A phenylalanine sits on a β-strand among valines, isoleucines and threonines in the target, a DUF4198 domain-containing protein from Bacillales. The binder is a helical miniprotein of 92 residues. All structures and binding effects described here are computed, and none has been tested by experiment.

Target sequence: MSSIKGTKRKKATMTMIAVPTIIVARETSNLSGQVKVNGRPKPGIVVVFATENTFGVVIPAFTITDAKGNFTAKFRSFINPDQPGFRAVTVTAALPSFPGISASSVIAILRGPGSRNKVNRRKIVQRNSAKVRSVGKTKLVLRK

Starting binder: MDFNDFFSKEELKEIEKLFEESSNSSLSKAFLKEVKKLKKSGDKEDFKEYIESSLDAAEKYEKQNPGDPEAEFFLKFMQILSKFKDILGINE

A model of the two together, with the target as the first chain:
Amino acid sequence: MSSIKGTKRKKATMTMIAVPTIIVARETSNLSGQVKVNGRPKPGIVVVFATENTFGVVIPAFTITDAKGNFTAKFRSFINPDQPGFRAVTVTAALPSFPGISASSVIAILRGPGSRNKVNRRKIVQRNSAKVRSVGKTKLVLRK
Amino acid sequence: MDFNDFFSKEELKEIEKLFEESSNSSLSKAFLKEVKKLKKSGDKEDFKEYIESSLDAAEKYEKQNPGDPEAEFFLKFMQILSKFKDILGINE
């Protein structure tokens, strides 16, 4: 009788990361994650995004998990280079089909480049941008 | 930009009806909050990219879920909003 399962309710989980987690004003961070239902990656799940306040926006408004249960999006900062200090923004993904299931990533937004960080900032932006574009194009083949 | 200058009175009534109907949907409410942020804080290119990518997502969702009322609602809503990109010069 080991074939009898007590699973009466679907359990969903979701992960999401932002890469990079530190950006300079007006830059983007790429969001990626995975949705699982009952422990298995689940395609065709709507994932909606929200950001706190007016520090930026996630593009697109929602996405759909691919054949491997994966999703991607990007966060775009509205923070002007002239603003002092930095801002932290929480980006949240949620599943309309599974109320109460969400994932969050925190992105730090620095003001524009200072003279002492110029070189390091350029290297980080170039490396992350190339990585992200590669992943984004690969994602376009959702049914494979 | 002023949405009232770019839509007919009939289109504005339809948009208002869709917003009222969407108040009972967490997806619709989250979308409307993001649109308001973008209108206040974004620029023309951010608005264009957000609308175009969201319309594409709505089309894929409806194709994958034919007859789903929420999928149909989002597609209709995004099609109505896409008319802004023509009037605002967002199309290339």
């Amino acid at each position: 009788m080991s074939s009898i399962k007590g699973t009466k309710r679907k359990k969903a989980t979701m992960t999401m990361i932002a890469v990079p987690t530190i950006i300079v004003a007006r830059e983007t961070s790429n969001l990626s994650g995975q949705v699982k239902v009952n422990g298995r990656p689940k395609p065709g799940i709507v994932v909606v995004f929200a950001t706190e306040n007016t520090f930026g926006v996630v593009i697109p408004a929602f996405t759909i998990t691919d054949a491997k249960g994966n999703f991607t999006a990007k966060f775009r900062s509205f923070i002007n280079p002239d603003q002092p200090g930095f801002r932290a923004v929480t980006v949240t993904a949620a599943l309309p089909s599974f109320p109460g299931i969400s994932a969050s990533s925190v992105i730090a937004i620095l003001r524009g480049p200072g003279s002492r960080n110029k070189v390091n900032r350029r290297k980080i932006v170039q490396r992350n941008s190339a990585k992200v574009r590669s992943v984004g194009k690969t994602k376009l083949v959702l049914r494979k | 930009m002023d949405f009232n200058d770019f839509f007919s009175k009939e289109e504005l009534k339809e948009i208002e009806k869709l917003f009222e109907e969407s108040s009972n949907s967490s997806l619709s409410k989250a979308f409307l909050k993001e649109v308001k942020k973008l209108k206040k804080s974004g620029d023309k290119e951010d608005f264009k990219e957000y609308i175009e990518s969201s319309l594409d997502a709505a089309e894929k969702y409806e194709k994958q879920n034919p007859g789903d009322p929420e999928a149909e609602f989002f597609l209709k809503f995004m099609q109505i909003l896409s008319k802004f990109k023509d009037i605002l010069g967002i199309n290339e």

The starting binder is the current lead at the outset, although the model cannot place it reliably on the target. Each trial is built on the current lead and compared with it, and all edits are to the binder.

## Trial 1

F31A with S53I is predicted to weaken binding. Helix 2 gives up an aromatic ring and helix 3 gains a branched hydrophobic group. Neither design docks reliably, so no contact accounts for the difference.

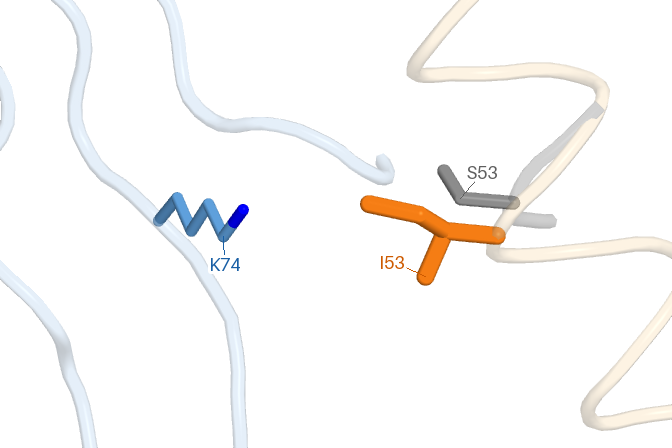
S53I near target Lys74, with the old binder laid onto the new pose; in close-ups, old side chains are gray, new ones orange and target residues blue. Each close-up shows one of several predicted models, with close polar atoms joined by dashes; the text counts only contacts that most of the models share.

## Trial 2

The D46E, E49A variant is predicted to bind more weakly. One acidic side chain on helix 3 lengthens and another is cut back to a methyl group, but the binder's placement stays uncertain.

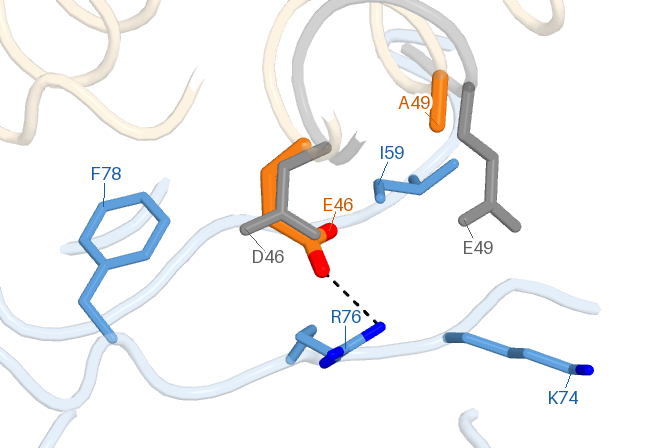
D46E and E49A with target Ile59, Lys74, Arg76 and Phe78.

## Trial 3

Together, K37R, L38F and E49P are predicted to weaken binding. Proline lacks a backbone amide hydrogen and may disturb helix 3, though without a dependable complex its effect cannot be separated from the bulkier helix 2 residues.

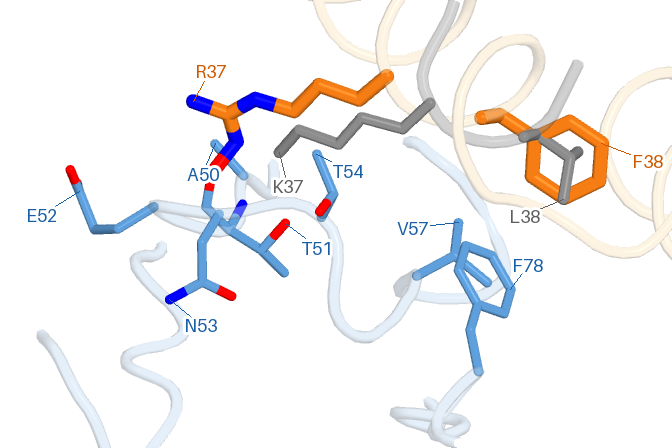
K37R and L38F with target Ala50 to Thr54, Val57 and Phe78.

## Trial 4

With E49R and Q64R, the design is predicted to bind more weakly. Both edits make helix 3 more positive, which may suit this lysine- and arginine-rich target poorly. No reliable contacts support that inference.

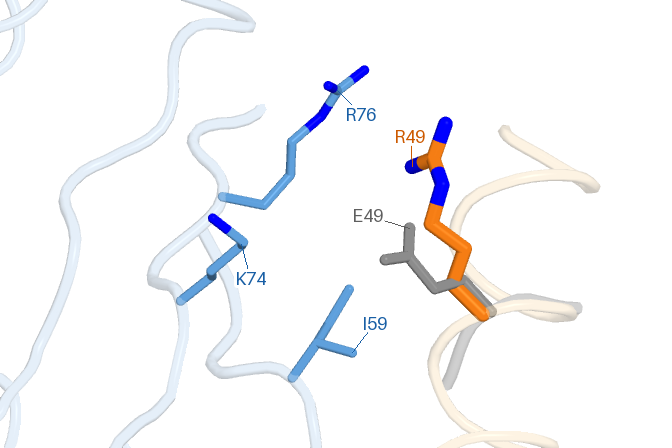
E49R with target Ile59, Lys74 and Arg76.

## Trial 5

Combining L27F, F31K and Y50H is predicted to weaken binding. Helix 2 gains a ring at one position and trades one for a charge at another, while helix 3 receives a smaller, more polar ring. Docking remains unresolved, as does the cause.

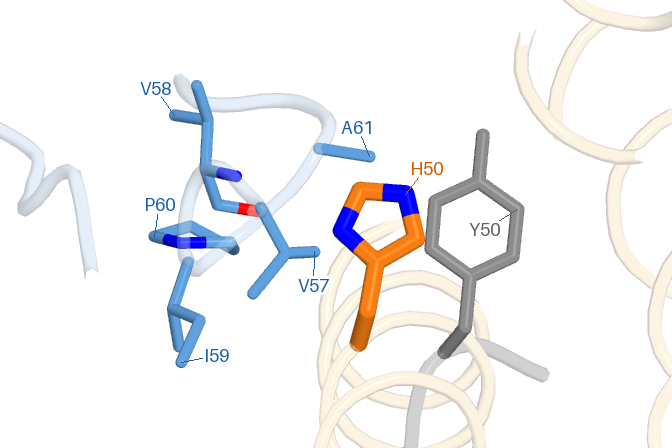
Y50H with target Val57 to Ala61.

## Trial 6

Y50H paired with A58I is predicted to bind more weakly. The histidine now comes with added hydrophobic bulk further along helix 3, and there is still no trustworthy interface to interpret.

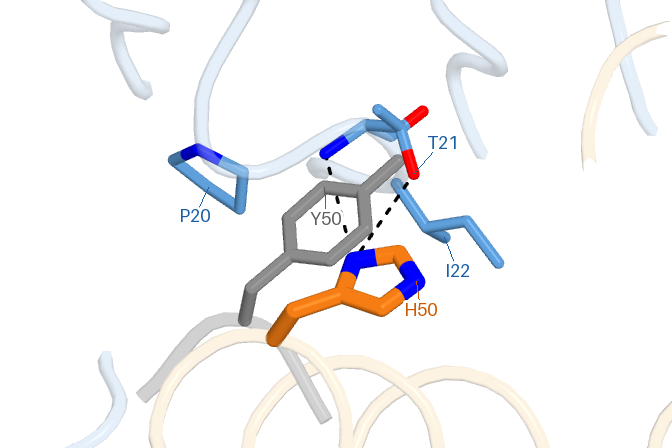
Y50H with target Pro20, Thr21 and Ile22, with the old binder laid onto the new pose.

## Trial 7

E34K, E49S and S54R are jointly predicted to weaken binding. They remove two acids and add two bases, so charge repulsion is again conceivable, but the binder has no settled position.

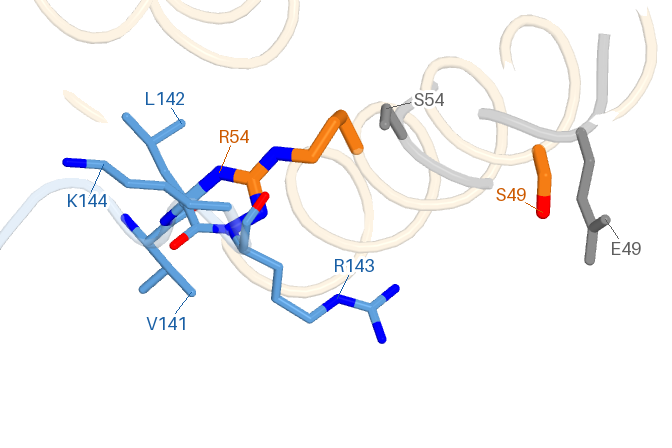
S54R and E49S with target Val141 to Lys144, with the old binder laid onto the new pose.

## Trial 8

The variant carrying K37H, S41V and Y50L is predicted to bind more weakly. It shortens a basic side chain and replaces two hydroxyl-bearing residues with aliphatic ones. This added hydrophobic character yields no well-defined complex.

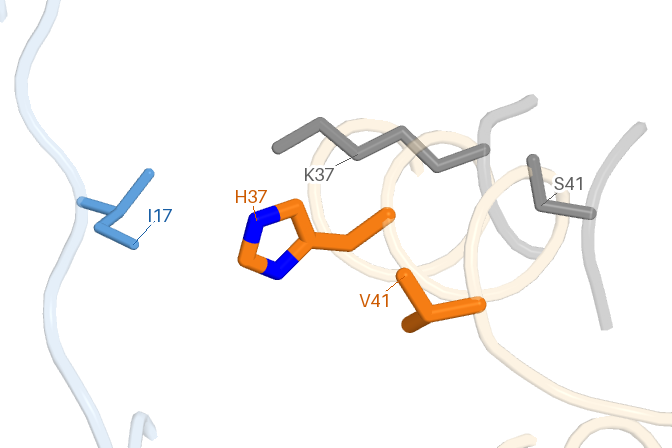
K37H and S41V with target Ile17, with the old binder laid onto the new pose.

## Trial 9

E49R with Y50F is predicted to weaken binding. Position 49 reverses charge and position 50 loses only its hydroxyl. The comparison is again between uncertain placements, so the starting binder remains the current lead.

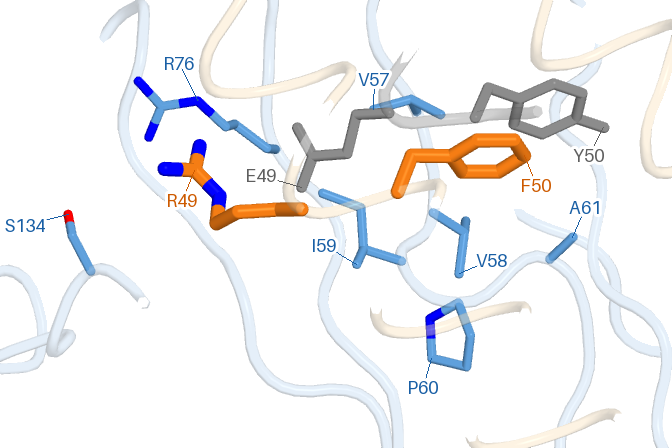
Y50F and E49R with target Val57 to Ala61, Arg76 and Ser134.

## Trial 10

The L27I, M78F variant is predicted to bind far more tightly. Where Leu27 and Met78 had no assignable partners, the binder now adopts a well-defined pose. Its Ile27, on helix 2, rests against target Pro96, and its Phe78, on helix 4, lies against target Ala61 and Phe62.

Branched isoleucine and a rigid phenyl ring plausibly fit this nonpolar surface better than leucine and flexible methionine. Neither edit is tested alone, so the credit is shared. Both are carried forward in the current lead.

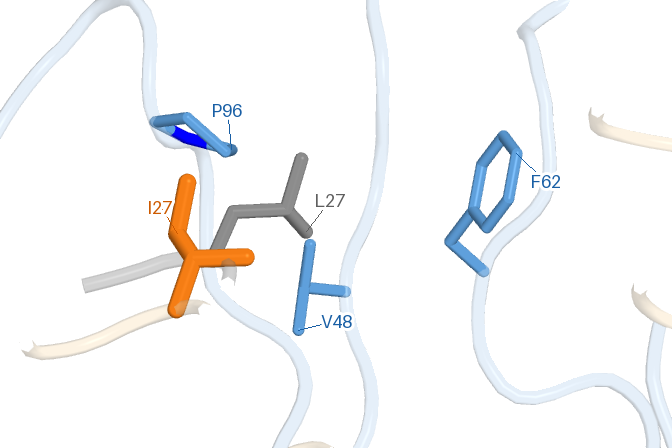
L27I with target Val48, Phe62 and Pro96.

## Trial 11

E52D, A57N and Y61L, all on helix 3, are predicted to strengthen binding. Binder position 52 has no persistent target partner before or after. Ala57 touched target Phe62; Asn57 keeps that contact and adds a hydrogen bond to its backbone. Tyr61 reached target Val46, Phe62 and Ile64, whereas the smaller Leu61 meets only Val46 and Ile64.

Elsewhere, binder Asp43 loses its salt bridge to target Arg26, and binder Ser53 leaves target Pro60. The asparagine amide, which can satisfy an exposed backbone group, and the compact leucine may outweigh these losses, although no edit is isolated. This variant becomes the current lead.

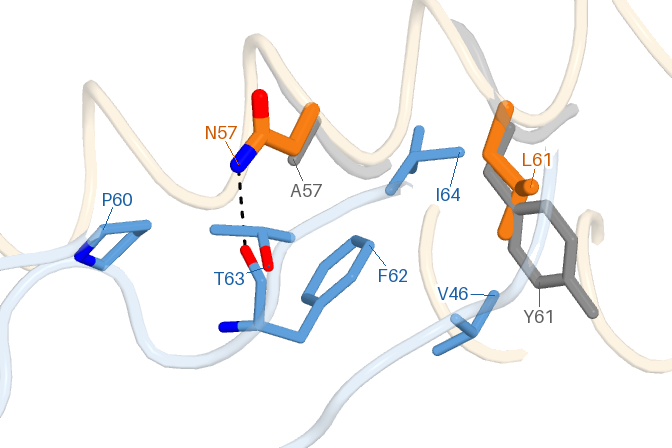
Y61L and A57N with target Val46, Pro60, Phe62, Thr63 and Ile64, with the old binder laid onto the new pose.

## Trial 12

Adding S41A, Q64R and N65H is predicted to weaken binding. Binder Ala41 meets target Phe78 as the serine did. Binder Gln64 only grazed target Ile64, and the arginine also brushes Gly44 and Thr65. In the following loop, His65 skims target Gly44, where Asn65 had no stable partner.

Binder Lys37 also gains contact with target Thr54. These small additions do not explain the outcome, and the edits are dropped.

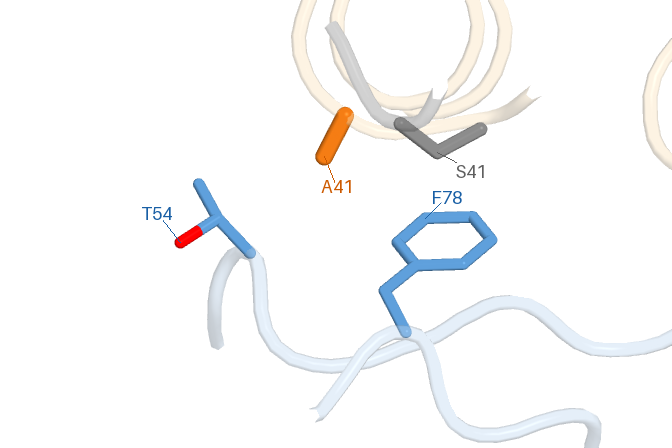
S41A with target Thr54 and Phe78.

## Trial 13

With E34Y, L38V and D43P, the design is predicted to bind more weakly. Glu34, on helix 2, lay against target Val57; the tyrosine instead meets Ala50 and Thr51 and hydrogen-bonds to the Val58 backbone. Binder Val38 retains target Val57 but loses the leucine's contact with target Phe78, which the loop residue Pro43 now touches.

The pose shifts, bringing binder Lys37 and Ser41 against target Thr54 and binder Asp46 against target Phe78. Lys37 loses its hydrogen bonds to the side chain and backbone of target Thr51, a cost the new contacts may not repay.

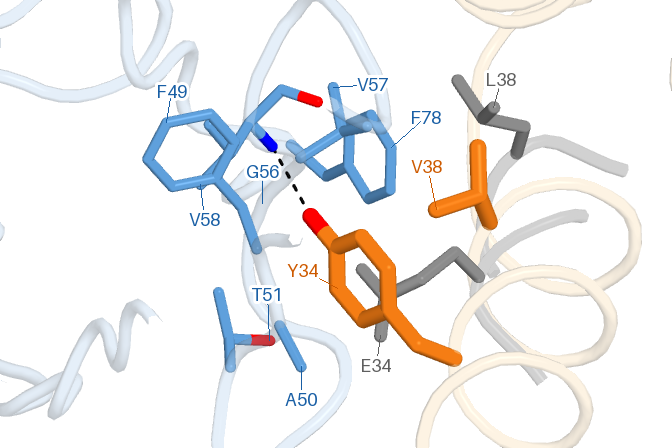
E34Y and L38V with target Phe49 to Thr51, Gly56 to Val58 and Phe78.

## Trial 14

E34Y and D43P, with Leu38 retained, are predicted to weaken binding. Binder Tyr34 leaves target Val57 for Ala50 and Thr51, hydrogen-bonding to the threonine's side chain and backbone, while binder Lys37 loses those same bonds.

In the shifted pose, binder Pro43 and Asp46 reach target Phe78, and binder Ser41 touches and hydrogen-bonds to target Thr54. L38V is therefore not needed for the decline, and the tyrosine appears to displace the lysine.

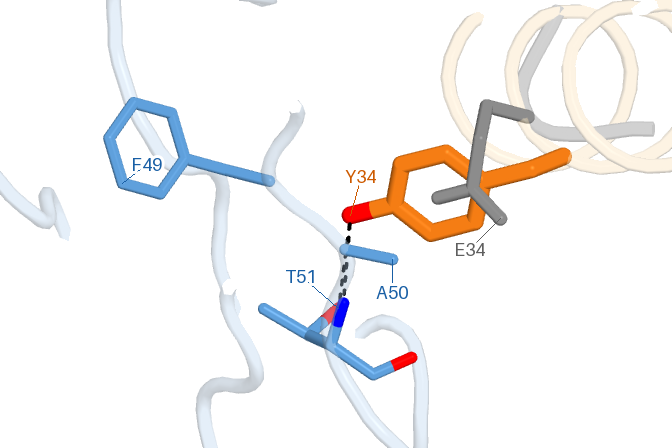
E34Y with target Phe49, Ala50 and Thr51, with the old binder laid onto the new pose.

## Trial 15

The S54E, L61K, F84H variant is predicted to bind far more weakly, and it can no longer be docked reliably. In the current lead, binder Ser54 hydrogen-bonds to the backbone of target Ala61, and binder Leu61 covers target Val46 and Ile64.

Glutamate is probably too long for the serine's role, and lysine brings a charge to a nonpolar patch. Binder Phe84, on helix 4, has no lasting target contact, but its replacement could affect the fold. Any of the three may contribute.

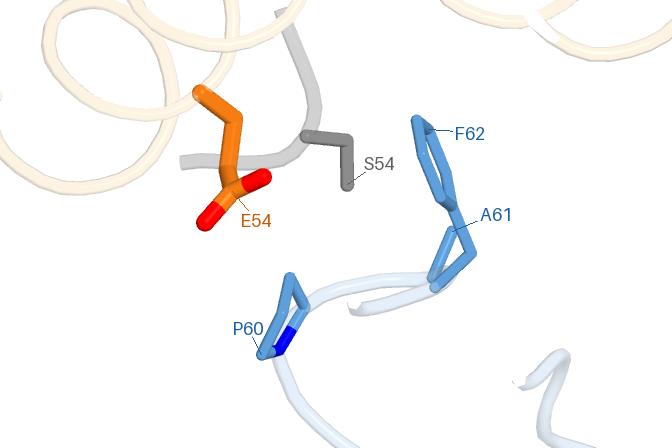
S54E with target Pro60, Ala61 and Phe62, with the variant laid onto the earlier design's pose.

## Trial 16

Pairing E34Y with Q64R is predicted to weaken binding greatly. Binder Tyr34 keeps the glutamate's contact with target Val57, adds Ala50 and Thr51, and hydrogen-bonds to the Val58 backbone. Binder Arg64 brushes target Thr65 as well as the Ile64 that glutamine grazed.

The pose shifts again, and binder Lys37 exchanges its hydrogen bonds to target Thr51 for contact with Thr54. All Tyr34 variants share this shift and loss, suggesting that the ring is too bulky here, though it is never tested alone. The contacts do not explain why this decline is larger.

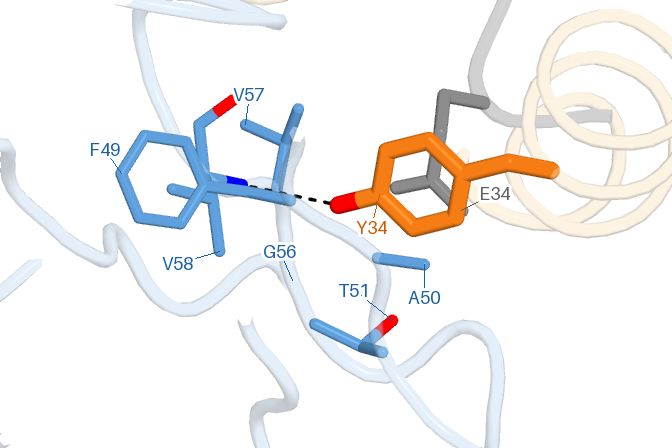
E34Y with target Phe49 to Thr51 and Gly56 to Val58.

## What the target favors

The best design overall comes from trial 11 and carries L27I, E52D, A57N, Y61L and M78F. It is predicted to bind far more tightly than the starting binder, with a confidently modelled interface.

Final binder: MDFNDFFSKEELKEIEKLFEESSNSSISKAFLKEVKKLKKSGDKEDFKEYIDSSLDNAEKLEKQNPGDPEAEFFLKFFQILSKFKDILGINE

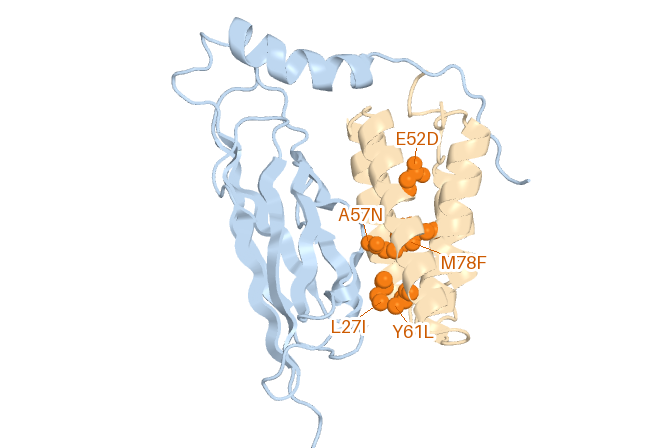
The whole final complex, with the target pale blue, the binder pale orange and side chains that differ from the start as orange spheres.

The predictions favor hydrophobic cover around target Phe62 and the neighboring Val46, Val48 and Ala61, supplied by binder Phe31, Phe74 and Phe78, with the small Ala58 close against Phe62. Aliphatic side chains flank this center, with binder Ile27 at target Pro96 and binder Leu61 at target Val46 and Ile64. Binder Leu38 and Tyr50 extend the cover over target Val57, reaching target Phe78 and Ile59, respectively.

The modelled polar contacts call for short side chains, binder Ser54 and Asn57, at the backbone of target Ala61 and Phe62. They also call for a long donor, binder Lys37, to reach target Thr51 and Asn53. Acids suit the basic edge, where binder Asp46 pairs with target Arg76 and binder Glu49 with both Lys74 and Arg76, although those positions were edited only before a reliable pose emerged.

The predictions disfavor variants with tyrosine at binder position 34, arginine at 64, or charges at 54 and 61, each seen only alongside other edits. They favor preserving the nonpolar center and the hydrogen bonds around it over adding contacts that move the binder.